Designing a minibinder against a nucleoside deaminase

The target is a nucleoside deaminase from Pontibacterium.

Target sequence: MGRRCCSLAIEALRNHSYGIGAVLSDDHGDILVEGYNRVFEQHFRAAAHAEMELLDAFETQYPNYGDRSELTLVVSLEPCPMCFARILASGIGRVRYLAKDNDGGMAHRVRHLPAAWRNLASLGDYGAADVSRPLREFAAKLAEFALFEKRKRLIQQIRG

Starting binder sequence: MNLEDLTDDEVIDARIEILEKANKSDDEKKRKILDYLGDAMDKFNKGDKEYIKIIKEMMEILSQ

Backbone model:
């Protein structure tokens, strides 16, 4: 799962976007859908994060999925507040991230959510993936790749 | 460095170093390295040892 997330992160980088990838797996370890960041792919889409693209694909391919609480979302970088809220609303039972995001990650900050969202969060399990230090560090470096340039592009797009 | 003797973790460490050097390179070299890195990662995930040759090629590109 973690190696596949890193391959997807590289695809996002090749498409000029943030180096972040994600997979959704069932209880048997089978990958149901995949996603990678597409924020700058061809044109600017602010919400085109790996997790958002993944969940859109999931809803399209599995519109009547049974028990979502048995699904695991594995992602190369800790989900931001937007993606974490989408994951909670989607009923996904587990999140496992390769690299922690100290500045932007929400999974380690659940206590700061509004009460209704904390209640949803209590139904699931969110934490770091059990992967080797080199793989965890590789994921972090992919997310950091050309980040200054991407941040400049983001500001330009939202402020004109 | 003898790339044939590397463990999986040491291969990942080599790719971390490649990514760090590429991040300091011009845009043309960045794009070339990202393409090679994608190919190497796909082969690595499949157990295809051809990824070793691709790692060597990336190191040569970054040494120029």
């Amino acid at each position: 799962m973690g190696r596949r997330c890193c391959s997807l992160a590289i695809e996002a980088l090749r498409n000029h976007s943030y180096g972040i990838g994600a997979v959704l797996s069932d209880d048997h370890g089978d990958i149901l859908v995949e996603g990678y960041n597409r924020v700058f792919e061809q044109h600017f889409r602010a919400a085109a994060h790996a997790e958002m693209e993944l969940l859109d694909a999931f809803e399209t391919q599995y519109p009547n999925y049974g028990d979502r609480s048995e699904l695991t979302l594995v992602v190369s970088l800790e989900p931001c507040p937007m993606c974490f809220a989408r994951i909670l609303a989607s009923g996904i039972g587990r999140v496992r991230y390769l690299a922690k995001d100290n500045d932007g990650g929400m999974a380690h900050r659940v206590r700061h959510l509004p009460a209704a969202w904390r209640n949803l969060a209590s139904l699931g399990d969110y934490g770091a993936a059990d992967v080797s230090r080199p793989l965890r560090e590789f994921a972090a470096k992919l997310a950091e790749f050309a980040l200054f340039e991407k941040r400049k592009r983001l500001i330009q797009q939202i402020r004109g | 460095m003898n790339l044939e003797d590397l463990t999986d973790d040491e291969v990942i460490d080599a790719r971390i170093e490649i990514l760090e050097k590429a991040n300091k390179s011009d845009d043309e070299k960045k794009r070339k390295i990202l393409d090679y890195l994608g190919d190497a990662m796909d082969k690595f995930n499949k157990g295809d040892k051809e990824y070793i040759k691709i790692i060597k090629e990336m190191m040569e590109i970054l040494s120029q």

All structures here are models, and every binding outcome is predicted from them rather than measured.

Problem: Judge the candidate with the binder change S63A: does predicted binding drop below that of the starting design?

Solution: No, it holds about steady. Position 63 lies on the binder's third helix, where neither serine nor alanine keeps contact with the target. The starting sequence remains the working design.

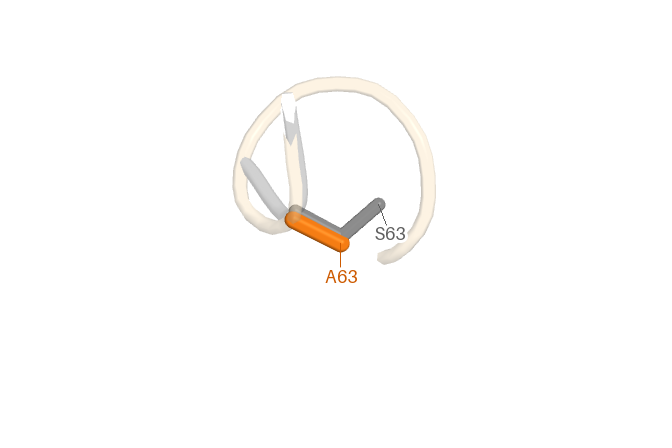
S63A, with the old side chain gray and the new one orange; target residues, blue in close-ups, are too distant to appear here. Dashes in these pictures mark polar contacts in a single prediction; only those that persist from model to model count as bonds in the text.

Problem: True or false: compared with the working design, E20M/N23D alters predicted binding very little.

Solution: False; it improves. On the first helix, binder E20 forms a salt bridge with target K141 but sits near the negative target E137. Methionine still rests against K141 and removes that likely repulsion. Binder D23, like the asparagine before it, touches target F145 and hydrogen-bonds to the backbone of target A146. Elsewhere, binder M41 gains contact with target C6. Neither change can be credited alone, and both enter the working design.

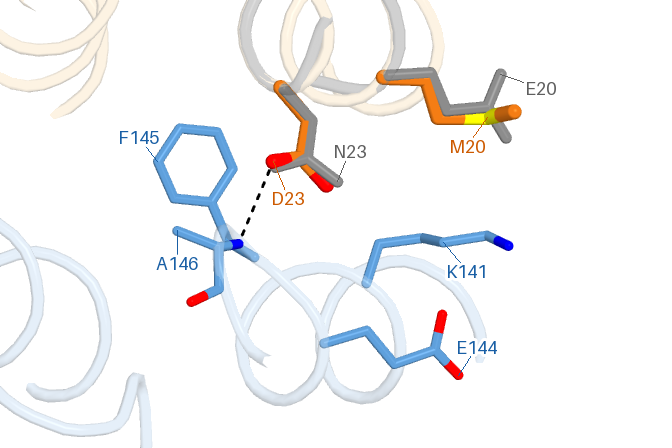
E20M/N23D beside target K141, E144, F145 and A146.

Problem: In your view, is D23W/M41I expected to make the binder stick better?

Solution: No, predicted binding is far worse. Binder D23 meets target F145 and A146, while M41, on the second helix, lies against target C6, I10 and F138. The candidate cannot be placed reliably on the target, so either the bulky tryptophan or the branched isoleucine could be responsible. Both are discarded.

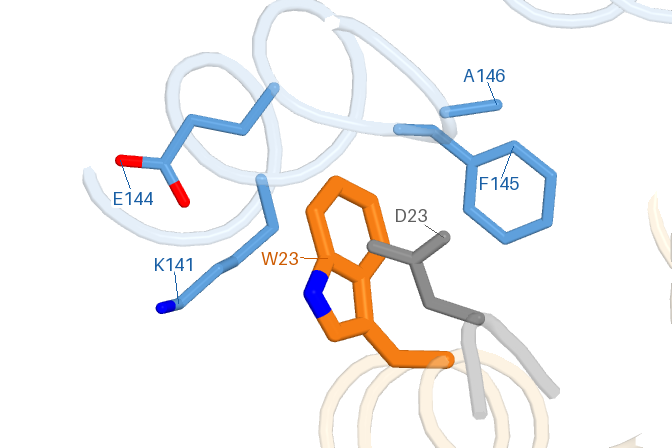
D23W beside target K141, E144, F145 and A146.

Problem: Does M41F bring stronger predicted binding than the working design has?

Solution: No, it weakens. Phenylalanine keeps methionine's contacts with target C6, I10 and F138 and adds target R3 and S7. Touching more residues need not mean fitting better: a rigid ring may suit this space less well than a flexible chain. Binder M41 stays.

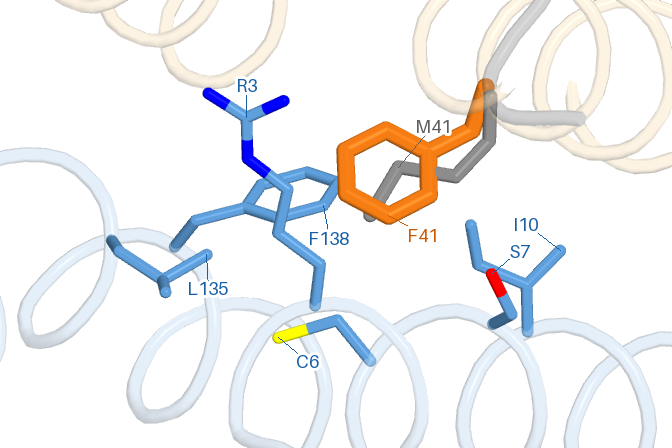
M41F among target R3, C6, S7, I10, L135 and F138.

Problem: Judge K30W: does modelled binding drop?

Solution: Yes, sharply. Binder K30, on the second helix, leans on target F145, probably through the hydrocarbon part of its side chain. With tryptophan, no dependable bound arrangement emerges, perhaps because the broad ring cannot fit where slender lysine does. The lysine is kept.

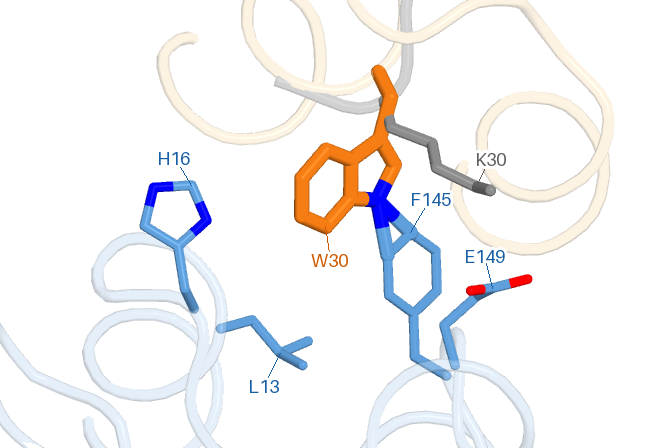
K30W near target L13, H16, F145 and E149.

Problem: True or false: M20W/M41L makes little difference to predicted binding.

Solution: False; it deteriorates greatly. Binder M20 rests against target K141, whereas tryptophan finds no lasting partner. Leucine at 41 touches target C6, S7 and I10 but misses F138, which methionine reaches. Binder D13 also loses its salt bridge with target R133. Any of these losses may contribute, and neither change is retained.

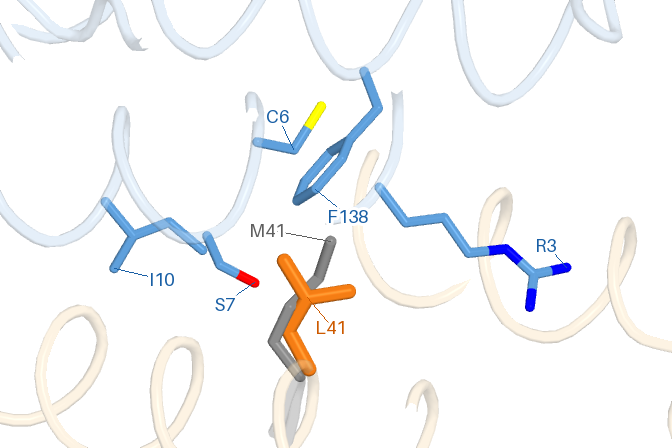
M41L among target R3, C6, S7, I10 and F138.

Problem: Would you expect L19W to make the binder stick better?

Solution: No, it makes predicted binding much worse. Binder L19, on the first helix, nestles among target F138, K141, L142 and F145. The candidate yields no trustworthy complex, suggesting that this largely hydrophobic pocket has too little room for tryptophan. The leucine stays.

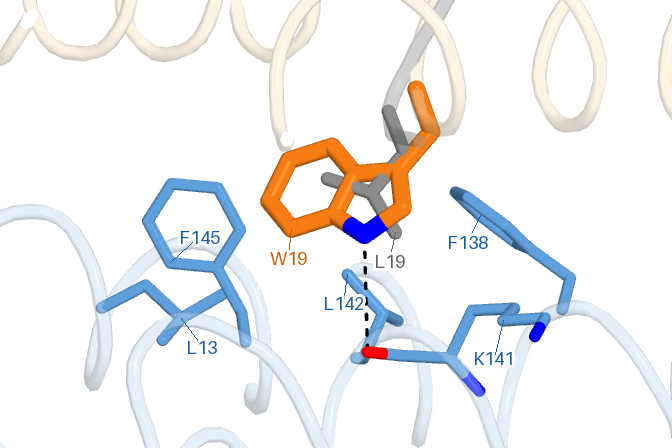
L19W among target L13, F138, K141, L142 and F145.

Problem: Does D13E/F44W bring about stronger computed binding?

Solution: No; it roughly matches the working design. On the first helix, glutamate at 13 still touches target P134 but gives up both the salt bridge with target R133 and the proximity to negative target E137, effects that may cancel. On the second helix, tryptophan at 44 lies against target R3, as phenylalanine does. Neither change is adopted.

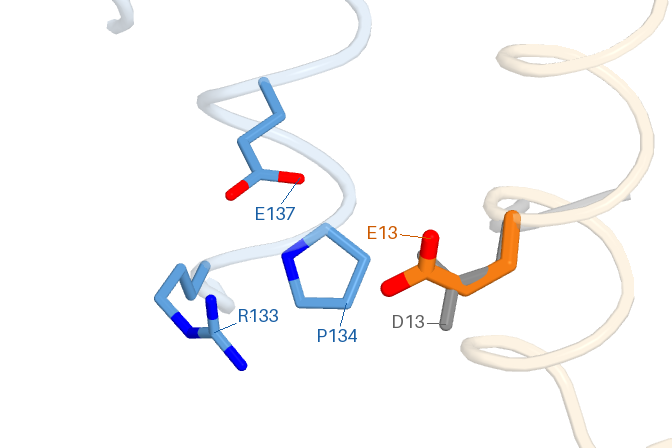
D13E beside target R133, P134 and E137.

Problem: Judge F44L: does predicted binding fall?

Solution: Yes, it falls. Leucine still touches target R3, but binder M41 loses target C6, and binder D13 parts from target R133 and E137. The smaller side chain may let the binder settle differently, with effects well beyond position 44. Binder F44 remains.

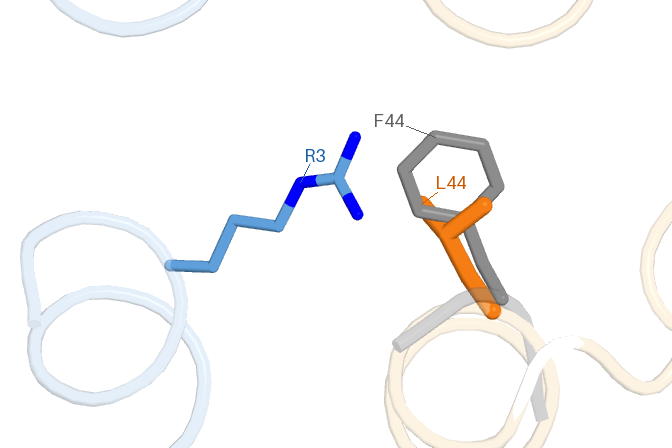
F44L beside target R3.

Problem: True or false: I16W leaves modelled binding nearly unaltered.

Solution: False; it deteriorates severely. Binder I16, on the first helix, touches target P134, E137 and F138. Tryptophan trades P134 for target K141 and hydrogen-bonds to the E137 backbone, while binder D23 gains a salt bridge with K141. However, binder D13 loses its bridge to target R133, and binder M41 loses target C6. The large ring probably disturbs the wider fit, and the change is rejected.

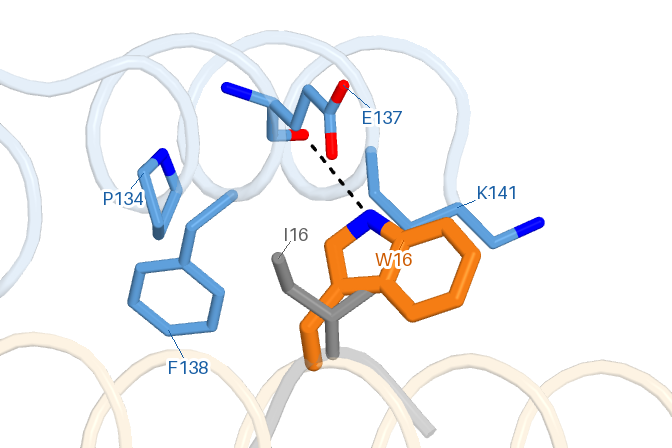
I16W among target P134, E137, F138 and K141.

Problem: What is your view of L19R/F44W: is the binder predicted to stick better?

Solution: No, it fares far worse. Binder L19 sits among target F138, K141, L142 and F145, and binder F44 against target R3, but the candidate has no reliable placement to compare. Since F44W is tolerated alongside D13E, suspicion falls on L19R, which would put a charge in an oily pocket. Both changes are set aside.

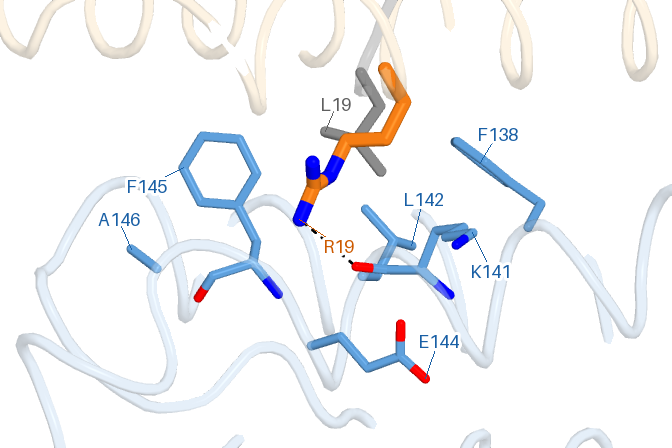
L19R among target F138, K141, L142, E144, F145 and A146.

Problem: Does L34Y produce stronger predicted binding?

Solution: No, it weakens drastically. Binder L34, on the second helix, makes hydrophobic contact with target L13 and F145. With tyrosine, the binder's position on the target becomes uncertain; the larger ring and polar hydroxyl may be hard to accommodate. The working design keeps leucine.

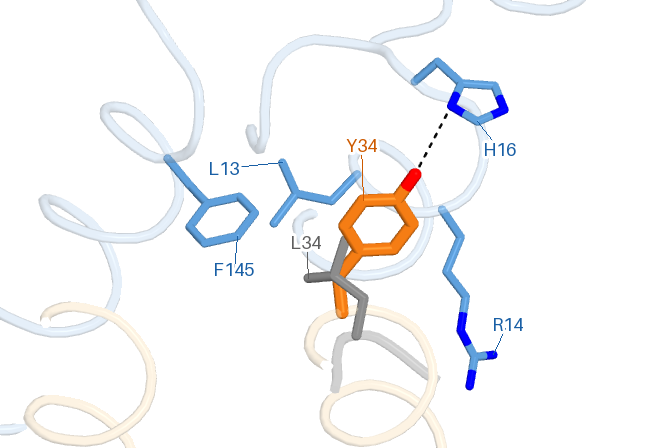
L34Y near target L13, R14, H16 and F145.

Problem: Judge F44R: does computed binding drop?

Solution: No, it stays about level. Arginine gives up phenylalanine's contact with target R3, and binder N45 loses its hydrogen bond to target S7. Binder D13 is no longer close to the like charge of target E137, which may compensate. The contacts do not really explain why arginine is tolerated here when leucine is not. The change is not carried forward.

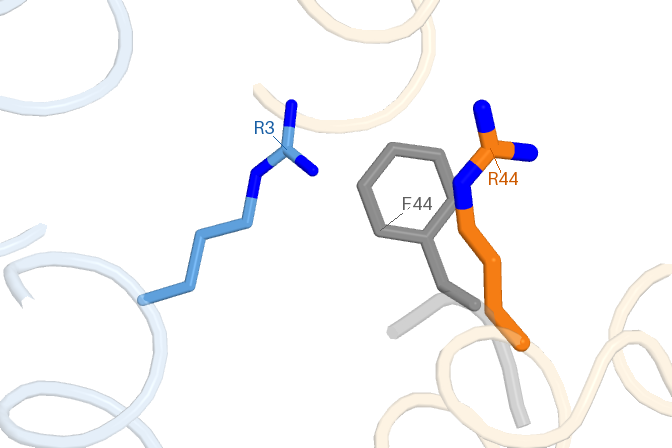
F44R beside target R3.

Problem: True or false: K30L has very little effect on predicted binding.

Solution: False; it becomes far weaker. The binder shifts on the target, and position 30 moves from target F145 to P134 and F138. Binder D9 loses target S132 and P134, and binder I12 loses target F138. Together with K30W, this suggests that lysine helps set the binder's alignment in a way these hydrophobic replacements do not. Binder K30 stays.

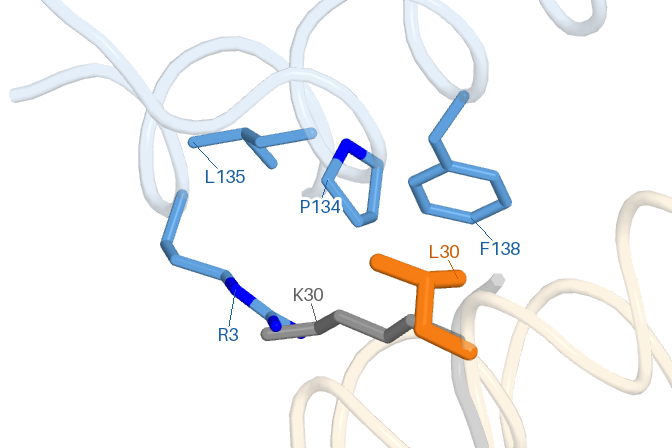
K30L, with the old binder laid onto the new pose, near target R3, P134, L135 and F138.

Problem: Do you expect G38A to make the binder stick better?

Solution: Yes, it improves predicted binding. Binder G38, on the second helix, only grazes target I10, whereas alanine's methyl group rests against target R14. Alanine also favors a helix more than glycine does. These benefits may outweigh the lost hydrogen bond between binder N45 and target S7. G38A joins the working design.

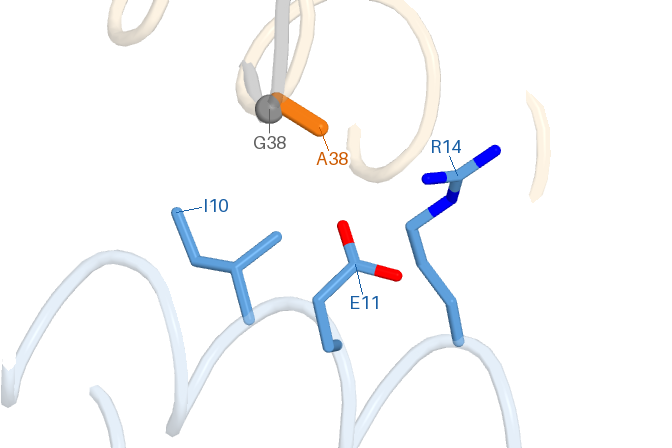
G38A beside target I10, E11 and R14.

Problem: Does I16T bring stronger modelled binding than the updated working design has?

Solution: Yes, stronger binding is predicted. Threonine exchanges isoleucine's contacts with target P134, E137 and F138 for contact with target K141. Binder N45 regains its hydrogen bond to target S7, while binder L37 loses touch with target F138. A small polar residue may suit these charged surroundings, consistent with tryptophan's poor showing here. I16T is adopted.

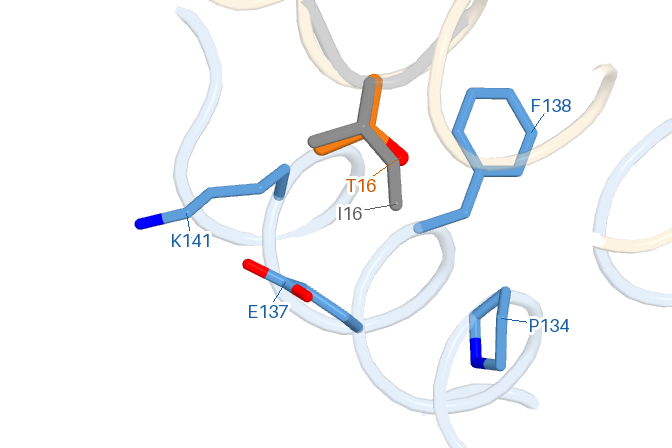
I16T among target P134, E137, F138 and K141.

Problem: Judge M41F/E50R: does predicted binding drop?

Solution: Yes, it drops. Phenylalanine adds target R3 to methionine's contacts with target C6, S7, I10 and F138. Position 50, on the binder's third helix, has no persistent contact before or after. The earlier result for M41F alone makes it the likelier cause. Neither change is kept.

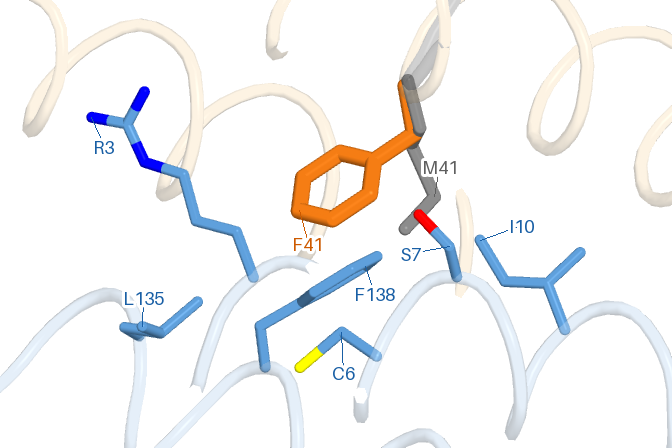
M41F among target R3, C6, S7, I10, L135 and F138.

The best design overall carries I16T/E20M/N23D/G38A. Its interface is modelled with confidence, and it is predicted to bind far better than the start.

Final binder sequence: MNLEDLTDDEVIDARTEILMKADKSDDEKKRKILDYLADAMDKFNKGDKEYIKIIKEMMEILSQ

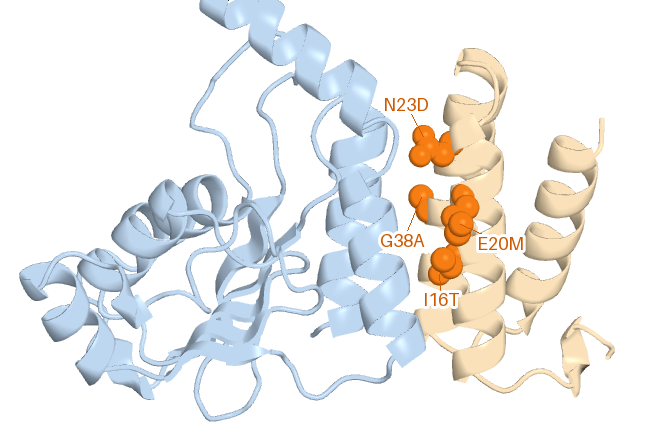
The final complex, with the target pale blue, the binder pale orange and side chains that differ from the start as orange spheres.

For this target, the predictions favor a hydrophobic center of moderately sized side chains: binder L19 among target F138, L142 and F145, binder L34 against target L13 and F145, and flexible binder M41 spanning target C6, I10 and F138. They also favor keeping binder K30 beside target F145. Around this center, binder D8, D13 and D35 form salt bridges with target R3, R133 and R14, though no candidate isolates their value.

Small residues do well at binder positions 16 (threonine) and 38 (alanine), as does methionine at 20 paired with aspartate at 23. Position 44 accepts some variety, though leucine lowers predicted binding. Above all, the predictions argue against large aromatic rings at binder positions 16, 19, 30, 34 and 41, against leucine at 30, and probably against a positive charge at 19.